Tuning a nanobody against a pyridoxamine 5'-phosphate oxidase domain protein

The surface this nanobody covers is a stretch of beta strands and a neighbouring helix, with aromatic side chains among polar and charged loops. It belongs to a pyridoxamine 5'-phosphate oxidase N-terminal domain-containing protein from Bacillota.

Target sequence: MKEIIDFLNTNKFGSLATCDGNKPDTRPFEVAYISDEGFLFYVSSDTELSKQLKANPNICFCATDEKYDYVKLVGAISFSNKQEDKDKVLANSNFAKKVYSSCGTDKMEIFYLPHGECMLHHHMGDNIVKEGF

Starting nanobody (VHH): QVQLVESGGGVVQPGRSLRLSCAASGFTFFILMMGWYRQAPGKQRELVASIIDFLSLINYADSVKGRFTISRDNSKNTMYLQMNSLKPEDTAVYYCATDLPSPSGPKTYWGQGTQVTVSS

Backbone model:
Amino acid sequence: MKEIIDFLNTNKFGSLATCDGNKPDTRPFEVAYISDEGFLFYVSSDTELSKQLKANPNICFCATDEKYDYVKLVGAISFSNKQEDKDKVLANSNFAKKVYSSCGTDKMEIFYLPHGECMLHHHMGDNIVKEGF
Amino acid sequence: QVQLVESGGGVVQPGRSLRLSCAASGFTFFILMMGWYRQAPGKQRELVASIIDFLSLINYADSVKGRFTISRDNSKNTMYLQMNSLKPEDTAVYYCATDLPSPSGPKTYWGQGTQVTVSS
Repeated sequence: MKEIIDFLNTNKFGSLATCDGNKPDTRPFEVAYISDEGFLFYVSSDTELSKQLKANPNICFCATDEKYDYVKLVGAISFSNKQEDKDKVLANSNFAKKVYSSCGTDKMEIFYLPHGECMLHHHMGDNIVKEGF
Repeated sequence: QVQLVESGGGVVQPGRSLRLSCAASGFTFFILMMGWYRQAPGKQRELVASIIDFLSLINYADSVKGRFTISRDNSKNTMYLQMNSLKPEDTAVYYCATDLPSPSGPKTYWGQGTQVTVSS
């Protein structure tokens, strides 16, 4: 778990895969903050992504570094109602701060991955590290 | 290497229009954000308009809402800023910017700027 967290703290941007009915969908996305509650993300309300996540909470997030090592996170997300979680994301993601400083946070929604499977794959090294959380 | 080239600036009278263009090249990954910033003499650079695809957002500064429109031509990798009903307060150097992914987080690349002057 520590290695996966360290990887994501230096490689926060990857691809977030979601379900659009029975079709996959994906886009670039950021793990904005990592806490005891899990991996925190953000989305704007009333978007296609927000609707997909509310209809089916299952995701896969994949981030890759320059060495072609990568992390995957797999599981079901939950939405947060806490203003505290918006504040954490804004304090720990310069990109989220940049995006929402112009339009305010009224449409900002936080979702998080509290449980699931995570994996770290070393391209030039030994192993896949697989863990439940 | 990432290159951003602005064009379309000039000197115009109040109430007139200009269209800025930003041609972008040298990308090896997807674009997180594209935007226009401006800097008036003695002021800090400020965001004017931006497109953030993965959030399905287009943002405008309050001072330009309803007058300026940002758009993108994906086939030419070109971004535009249509500036209508120009005011003397819009006088500034306008910069194209793009945010790309990097290992240390998003990195912003800047054009060299194009001067817009609105005066009688």

Every structure and binding outcome here is a prediction, with no experimental measurement behind it. Residues are numbered sequentially along each chain, without an antibody numbering scheme. All swaps are in the binder, and each candidate is built on and compared with the template, meaning the best design so far.

1. With F54→D and P103→L, predicted affinity is much lower. In the template, CDR2 residue F54 nestles among target F13, R27, P28, F29 and F95, while P103 in CDR3 only grazes target T10, N11 and E66. The candidate has no reliable bound model. Putting a carboxylate into a largely aromatic site is the likely problem, although the two swaps cannot be separated.

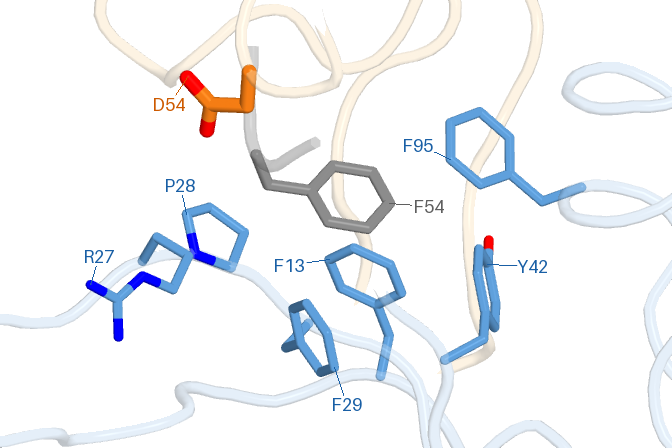
F54→D, with the old side chain in gray, the new one in orange, and target residues including F13, F29 and F95 in blue. In every panel, a dashed line is a polar contact in that particular model; some don't hold up in repeat predictions, and the text doesn't count them.

2. D99→N plus P103→R is predicted to impair binding severely. Binder D99, in CDR3, lies against target F95 and forms a salt bridge with target K98. Asparagine keeps the shape but lacks the charge for that bridge, and arginine removes proline's restraint on the loop. Either could matter, and the new placement is too uncertain to read.

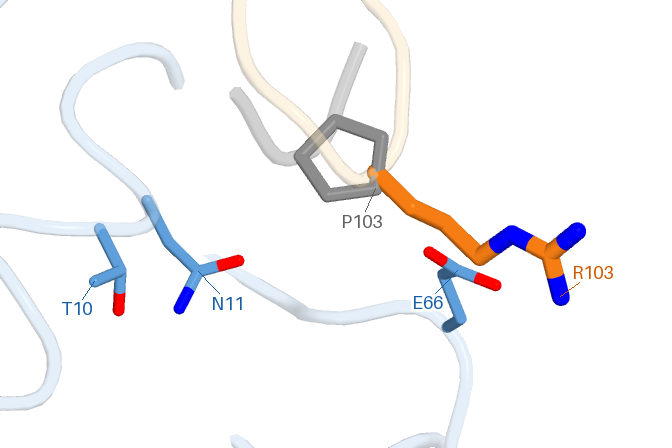
P103→R laid onto the template's pose, near target T10, N11 and E66.

3. After L32→F and P106→M, the modelled interaction gets much weaker. Binder L32 (CDR1) and P106 (CDR3) both rest on target F13 and F95. The replacements are still hydrophobic but larger, so crowding or a changed CDR3 shape is plausible. No trustworthy complex emerges to confirm either.

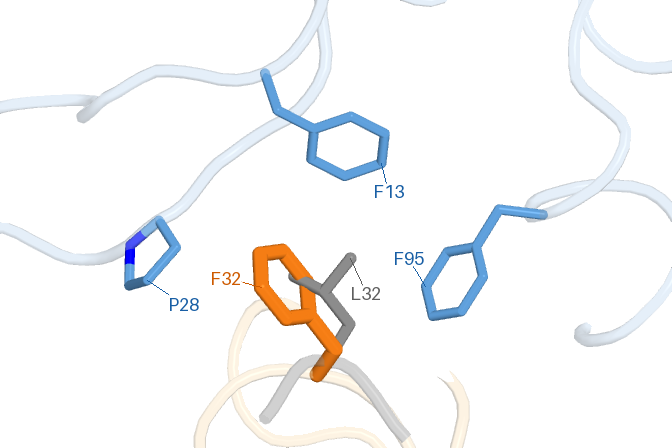
L32→F beside target F13, P28 and F95.

4. Combining F30→Y with D99→E is expected to reduce affinity. Binder F30 originally touches target P28, and tyrosine adds a hydroxyl to its ring. Glutamate keeps the charge that pairs with target K98 but holds it farther out. The salt bridge may need the shorter reach, though with two swaps and an uncertain binding mode that remains a guess.

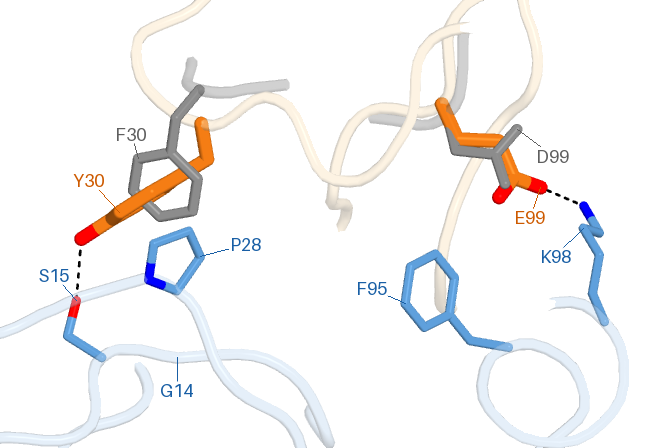
D99→E and F30→Y with target P28, F95 and K98.

5. For L32→Q with L57→D, predicted binding is sharply reduced. Glutamine puts a polar amide where leucine meets target F13 and F95. Aspartate adds a charge where binder L57 brushes target S44, V99 and Y100. The candidate cannot be placed dependably, but losing nonpolar cover over these residues is a reasonable explanation.

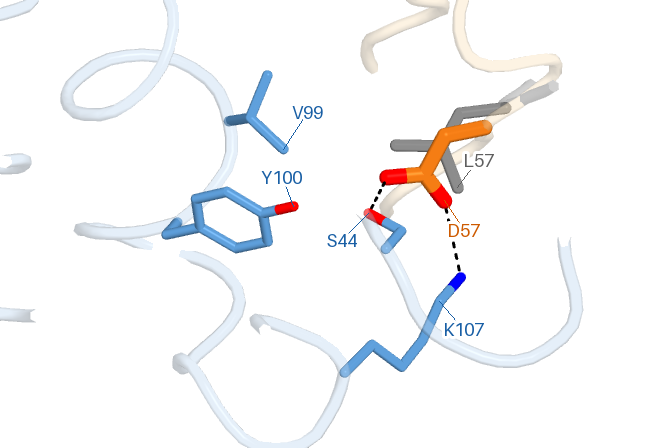
L57→D among target S44, V99, Y100 and K107.

6. N59→Y and D99→A give a far lower predicted affinity. Binder N59 hydrogen bonds to the backbone of target V99 and touches target S102 and C103, an arrangement a bulky tyrosine is unlikely to copy. Alanine cannot form the bridge to target K98. Both polar anchors may therefore be lost, although the new contacts are unresolved.

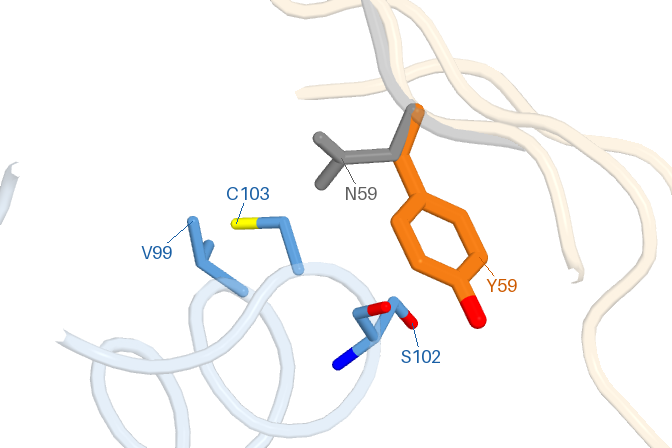
N59→Y overlaid on the template's pose, with target V99, S102 and C103.

7. The pair F54→R and T108→S is predicted to impair binding greatly. Arginine brings a flexible, charged chain to the site around target F13, F29 and F95, which probably suits it poorly. Serine retains the hydroxyl with which binder T108 can hydrogen bond to target K98, so it looks the milder swap. There is no credible bound structure to check this against.

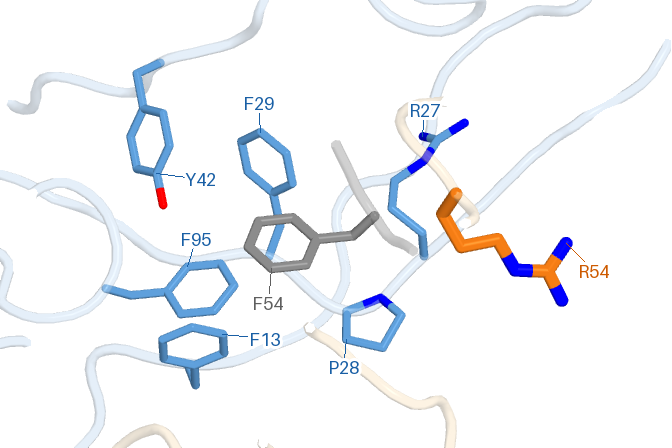
F54→R with target F13, R27, F29, Y42 and F95.

8. With S56→D and P103→F, predicted binding is improved. Binder D56 sits against target T47, as the serine did. F103 lies along target D65 and E66, where proline made only glancing contact with the region. The ring's broader surface may supply the gain, though neither swap is tested alone. Both enter the template.

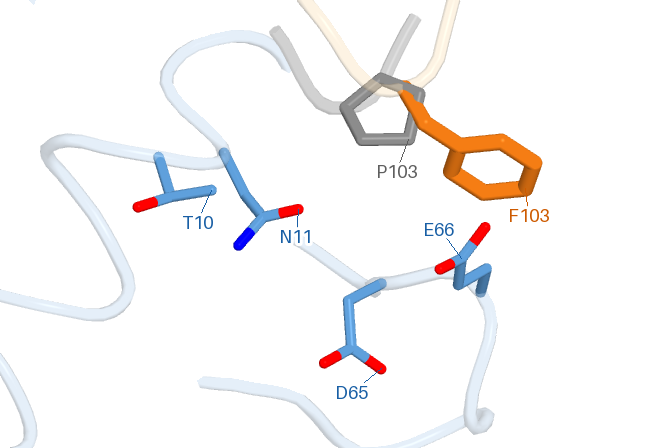
P103→F near target T10, N11, D65 and E66.

9. F29→P together with F30→N leaves predicted binding essentially unchanged. Binder position 29 has no lasting contact with the target before or after. N30 settles against target P28, which F30 only skims in the current template. These two CDR1 rings appear to contribute little, and the template stays as it is.

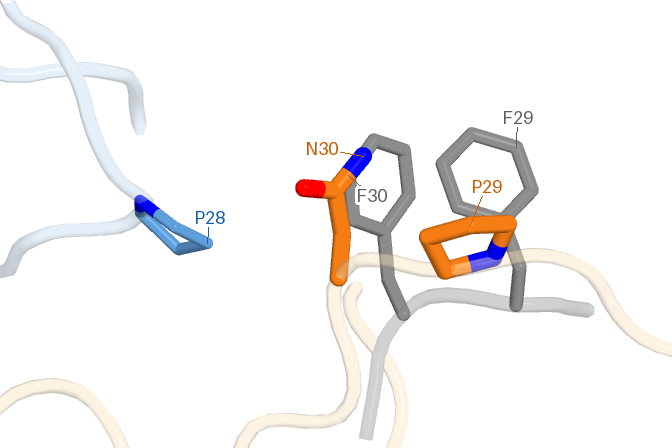
F30→N and F29→P shown with target P28.

10. On making F103→R and P106→R, the modelled interaction gets weaker. R103 forms a salt bridge with target E66 but leaves target D65. R106 still touches target F95, yet loses target F13 and places its positive charge near target K98. That lysine also trades its hydrogen bond with binder T108 for one with binder Y37. Repulsion and lost packing plausibly outweigh the new bridge.

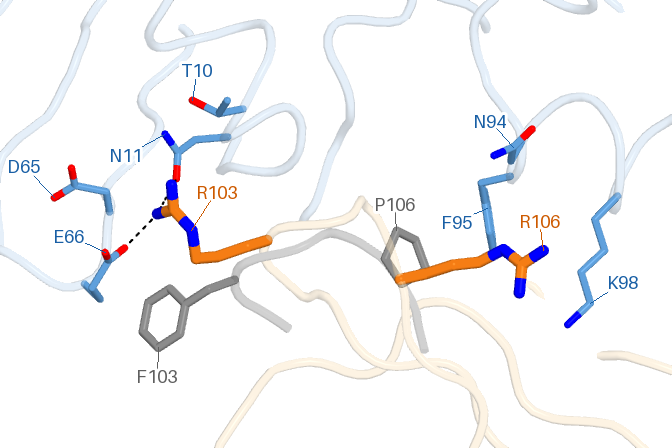
F103→R and P106→R with target D65, E66, F95 and K98.

11. I52→V plus G105→K is expected to enhance affinity greatly. V52 keeps the contact with target V99, and K105 merely brushes target T10, N11, F13 and E66, so their own contacts explain little. Nearby, however, binder S104 gains contact with target N11 and a backbone-to-backbone hydrogen bond with target K12, while binder F103 reaches target Y68. Binder L55 loses target V99, and binder T108 its bond to target K98. Replacing a flexible glycine may settle CDR3 into a better fit. Both swaps carry forward.

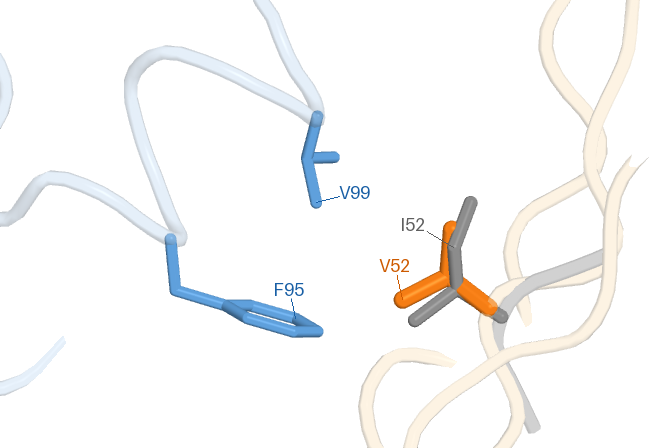
I52→V next to target F95 and V99.

12. With T28→L and P101→L, predicted affinity is higher. L101 leans on target F13, whereas the proline had no consistent contact, and binder position 28 stays off the interface. Binder F54 picks up target P28 and binder K105 target T10, while binder D56 and S104 lose packing against target T47 and F13, respectively. The leucine on F13 is the likelier contributor, but it is not isolated. The template takes both swaps.

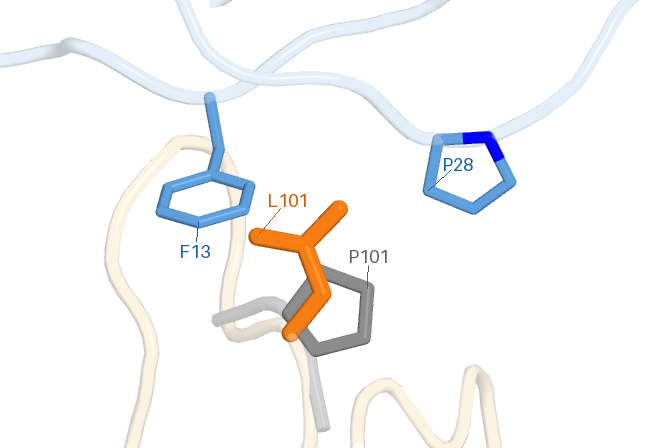
P101→L beside target F13 and P28.

13. For F54→D with L101→I, predicted binding is strongly reduced. The template's F54 touches target F13, P28, F29, Y42 and F95, and aspartate exchanges all of these for target R27. Binder D99 and P106 also come away from target F95. I101 keeps target F13 and adds G14 and P28, which points to the missing ring as the main cause, consistent with candidates 1 and 7.

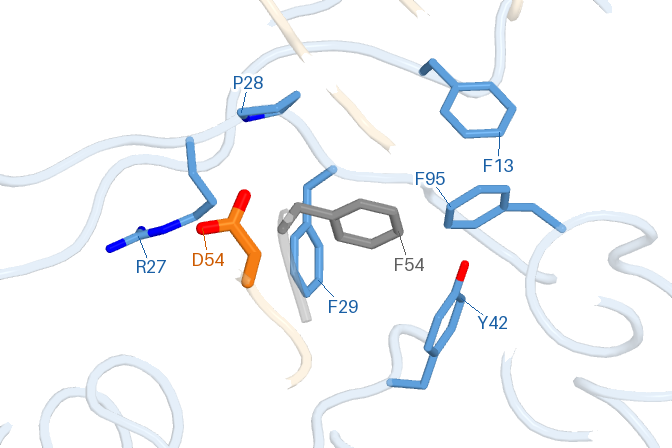
F54→D amid target F13, R27, P28, F29, Y42 and F95.

14. L55→F and S104→L make the modelled interaction much weaker. F55 spreads onto target F29 and L49 but loses the backbone hydrogen bond to target S44. L104 shifts to target T64 and D65, giving up serine's main-chain bonds with target K12 and F13. Binder F54 also slips off target F13 and P28. The extra hydrophobic bulk seems to disturb the seating of both loops.

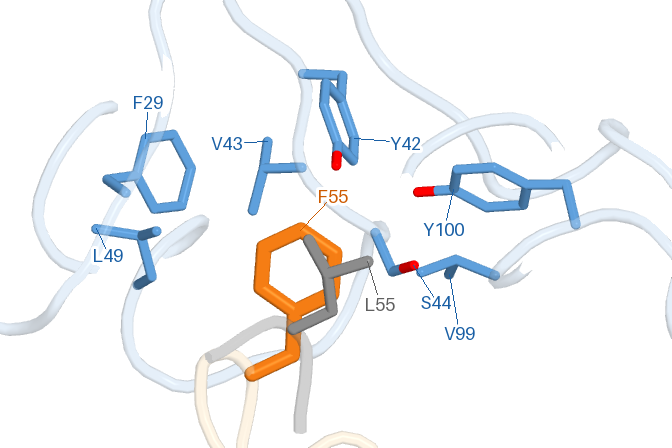
L55→F with target F29, Y42, V43, S44 and L49.

15. L57→V paired with S104→R is expected to reduce affinity substantially. The shorter V57 loses target Y100 and only grazes target S44 and T47. R104 moves to target T64 and D65 without the backbone pairing, as leucine did, and binder F54 again leaves target F13 and P28. The same shift with such different side chains suggests that position 104 needs to be small, although each candidate includes a second swap.

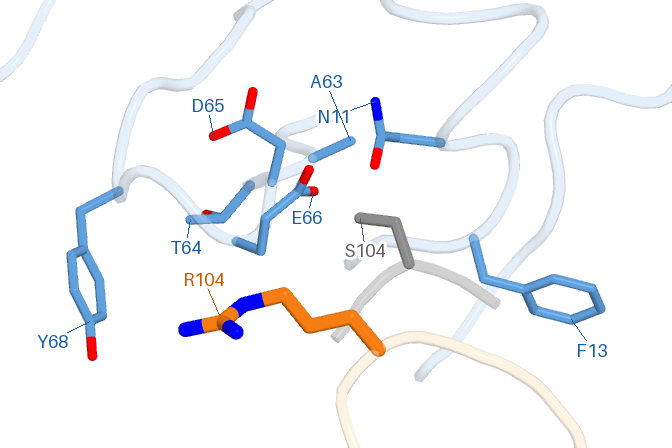
S104→R with target N11, F13, T64, D65 and Y68.

16. After D53→L and D56→E, predicted affinity is about the same. Binder position 53 makes no persistent target contact in either form. The longer E56 rests on target T47 and hydrogen bonds to the backbone of target E48 and L49. These bonds bring no evident net gain, perhaps because they only replace bonds to water. Neither swap is kept.

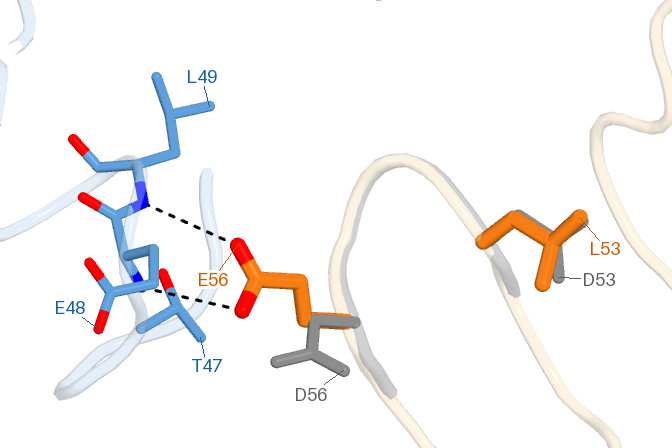
D56→E and D53→L near target T47, E48 and L49.

The best design overall is candidate 12, which carries T28→L, I52→V, S56→D, P101→L, P103→F and G105→K. Its predicted binding is far stronger than that of the starting nanobody, and its interface is modelled with confidence.

Final sequence: QVQLVESGGGVVQPGRSLRLSCAASGFLFFILMMGWYRQAPGKQRELVASIVDFLDLINYADSVKGRFTISRDNSKNTMYLQMNSLKPEDTAVYYCATDLLSFSKPKTYWGQGTQVTVSS

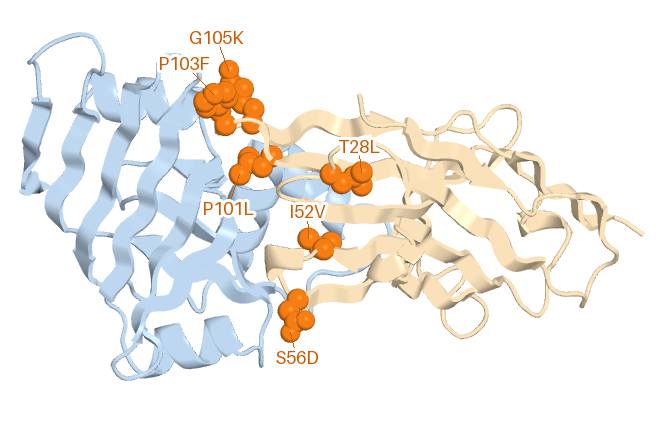
The whole final complex, with the target in pale blue, the binder in pale orange, and side chains that differ from the start as orange spheres.

For this target, the predictions favor close-fitting hydrophobic cover over F13, F95 and their neighbours. Binder F54 supplies the central aromatic ring, supported by L32, M33, L101 and P106. Aliphatic side chains at binder positions 52, 55 and 57 extend the cover to target V99, Y42 and Y100.

Around that core, they favor well-placed polar anchors: aspartate at binder 99 for target K98, asparagine at binder 59 for the backbone of target V99, and a small serine at binder 104, whose main chain pairs with target K12 and F13. Phenylalanine at binder 103 covers target T64, D65, E66 and Y68, and lysine at binder 105 forms a salt bridge with target E66 in the final model.

Since every swap comes with a partner, the things to avoid are inferences. On the binder, these are charge at 54, replacing D99, positive charge at 106 beside target K98, extra bulk at 32, 55 or 104, and polar replacements for L32 or L57. The predictions favor new contacts when the aromatic core and backbone hydrogen bonds stay in place.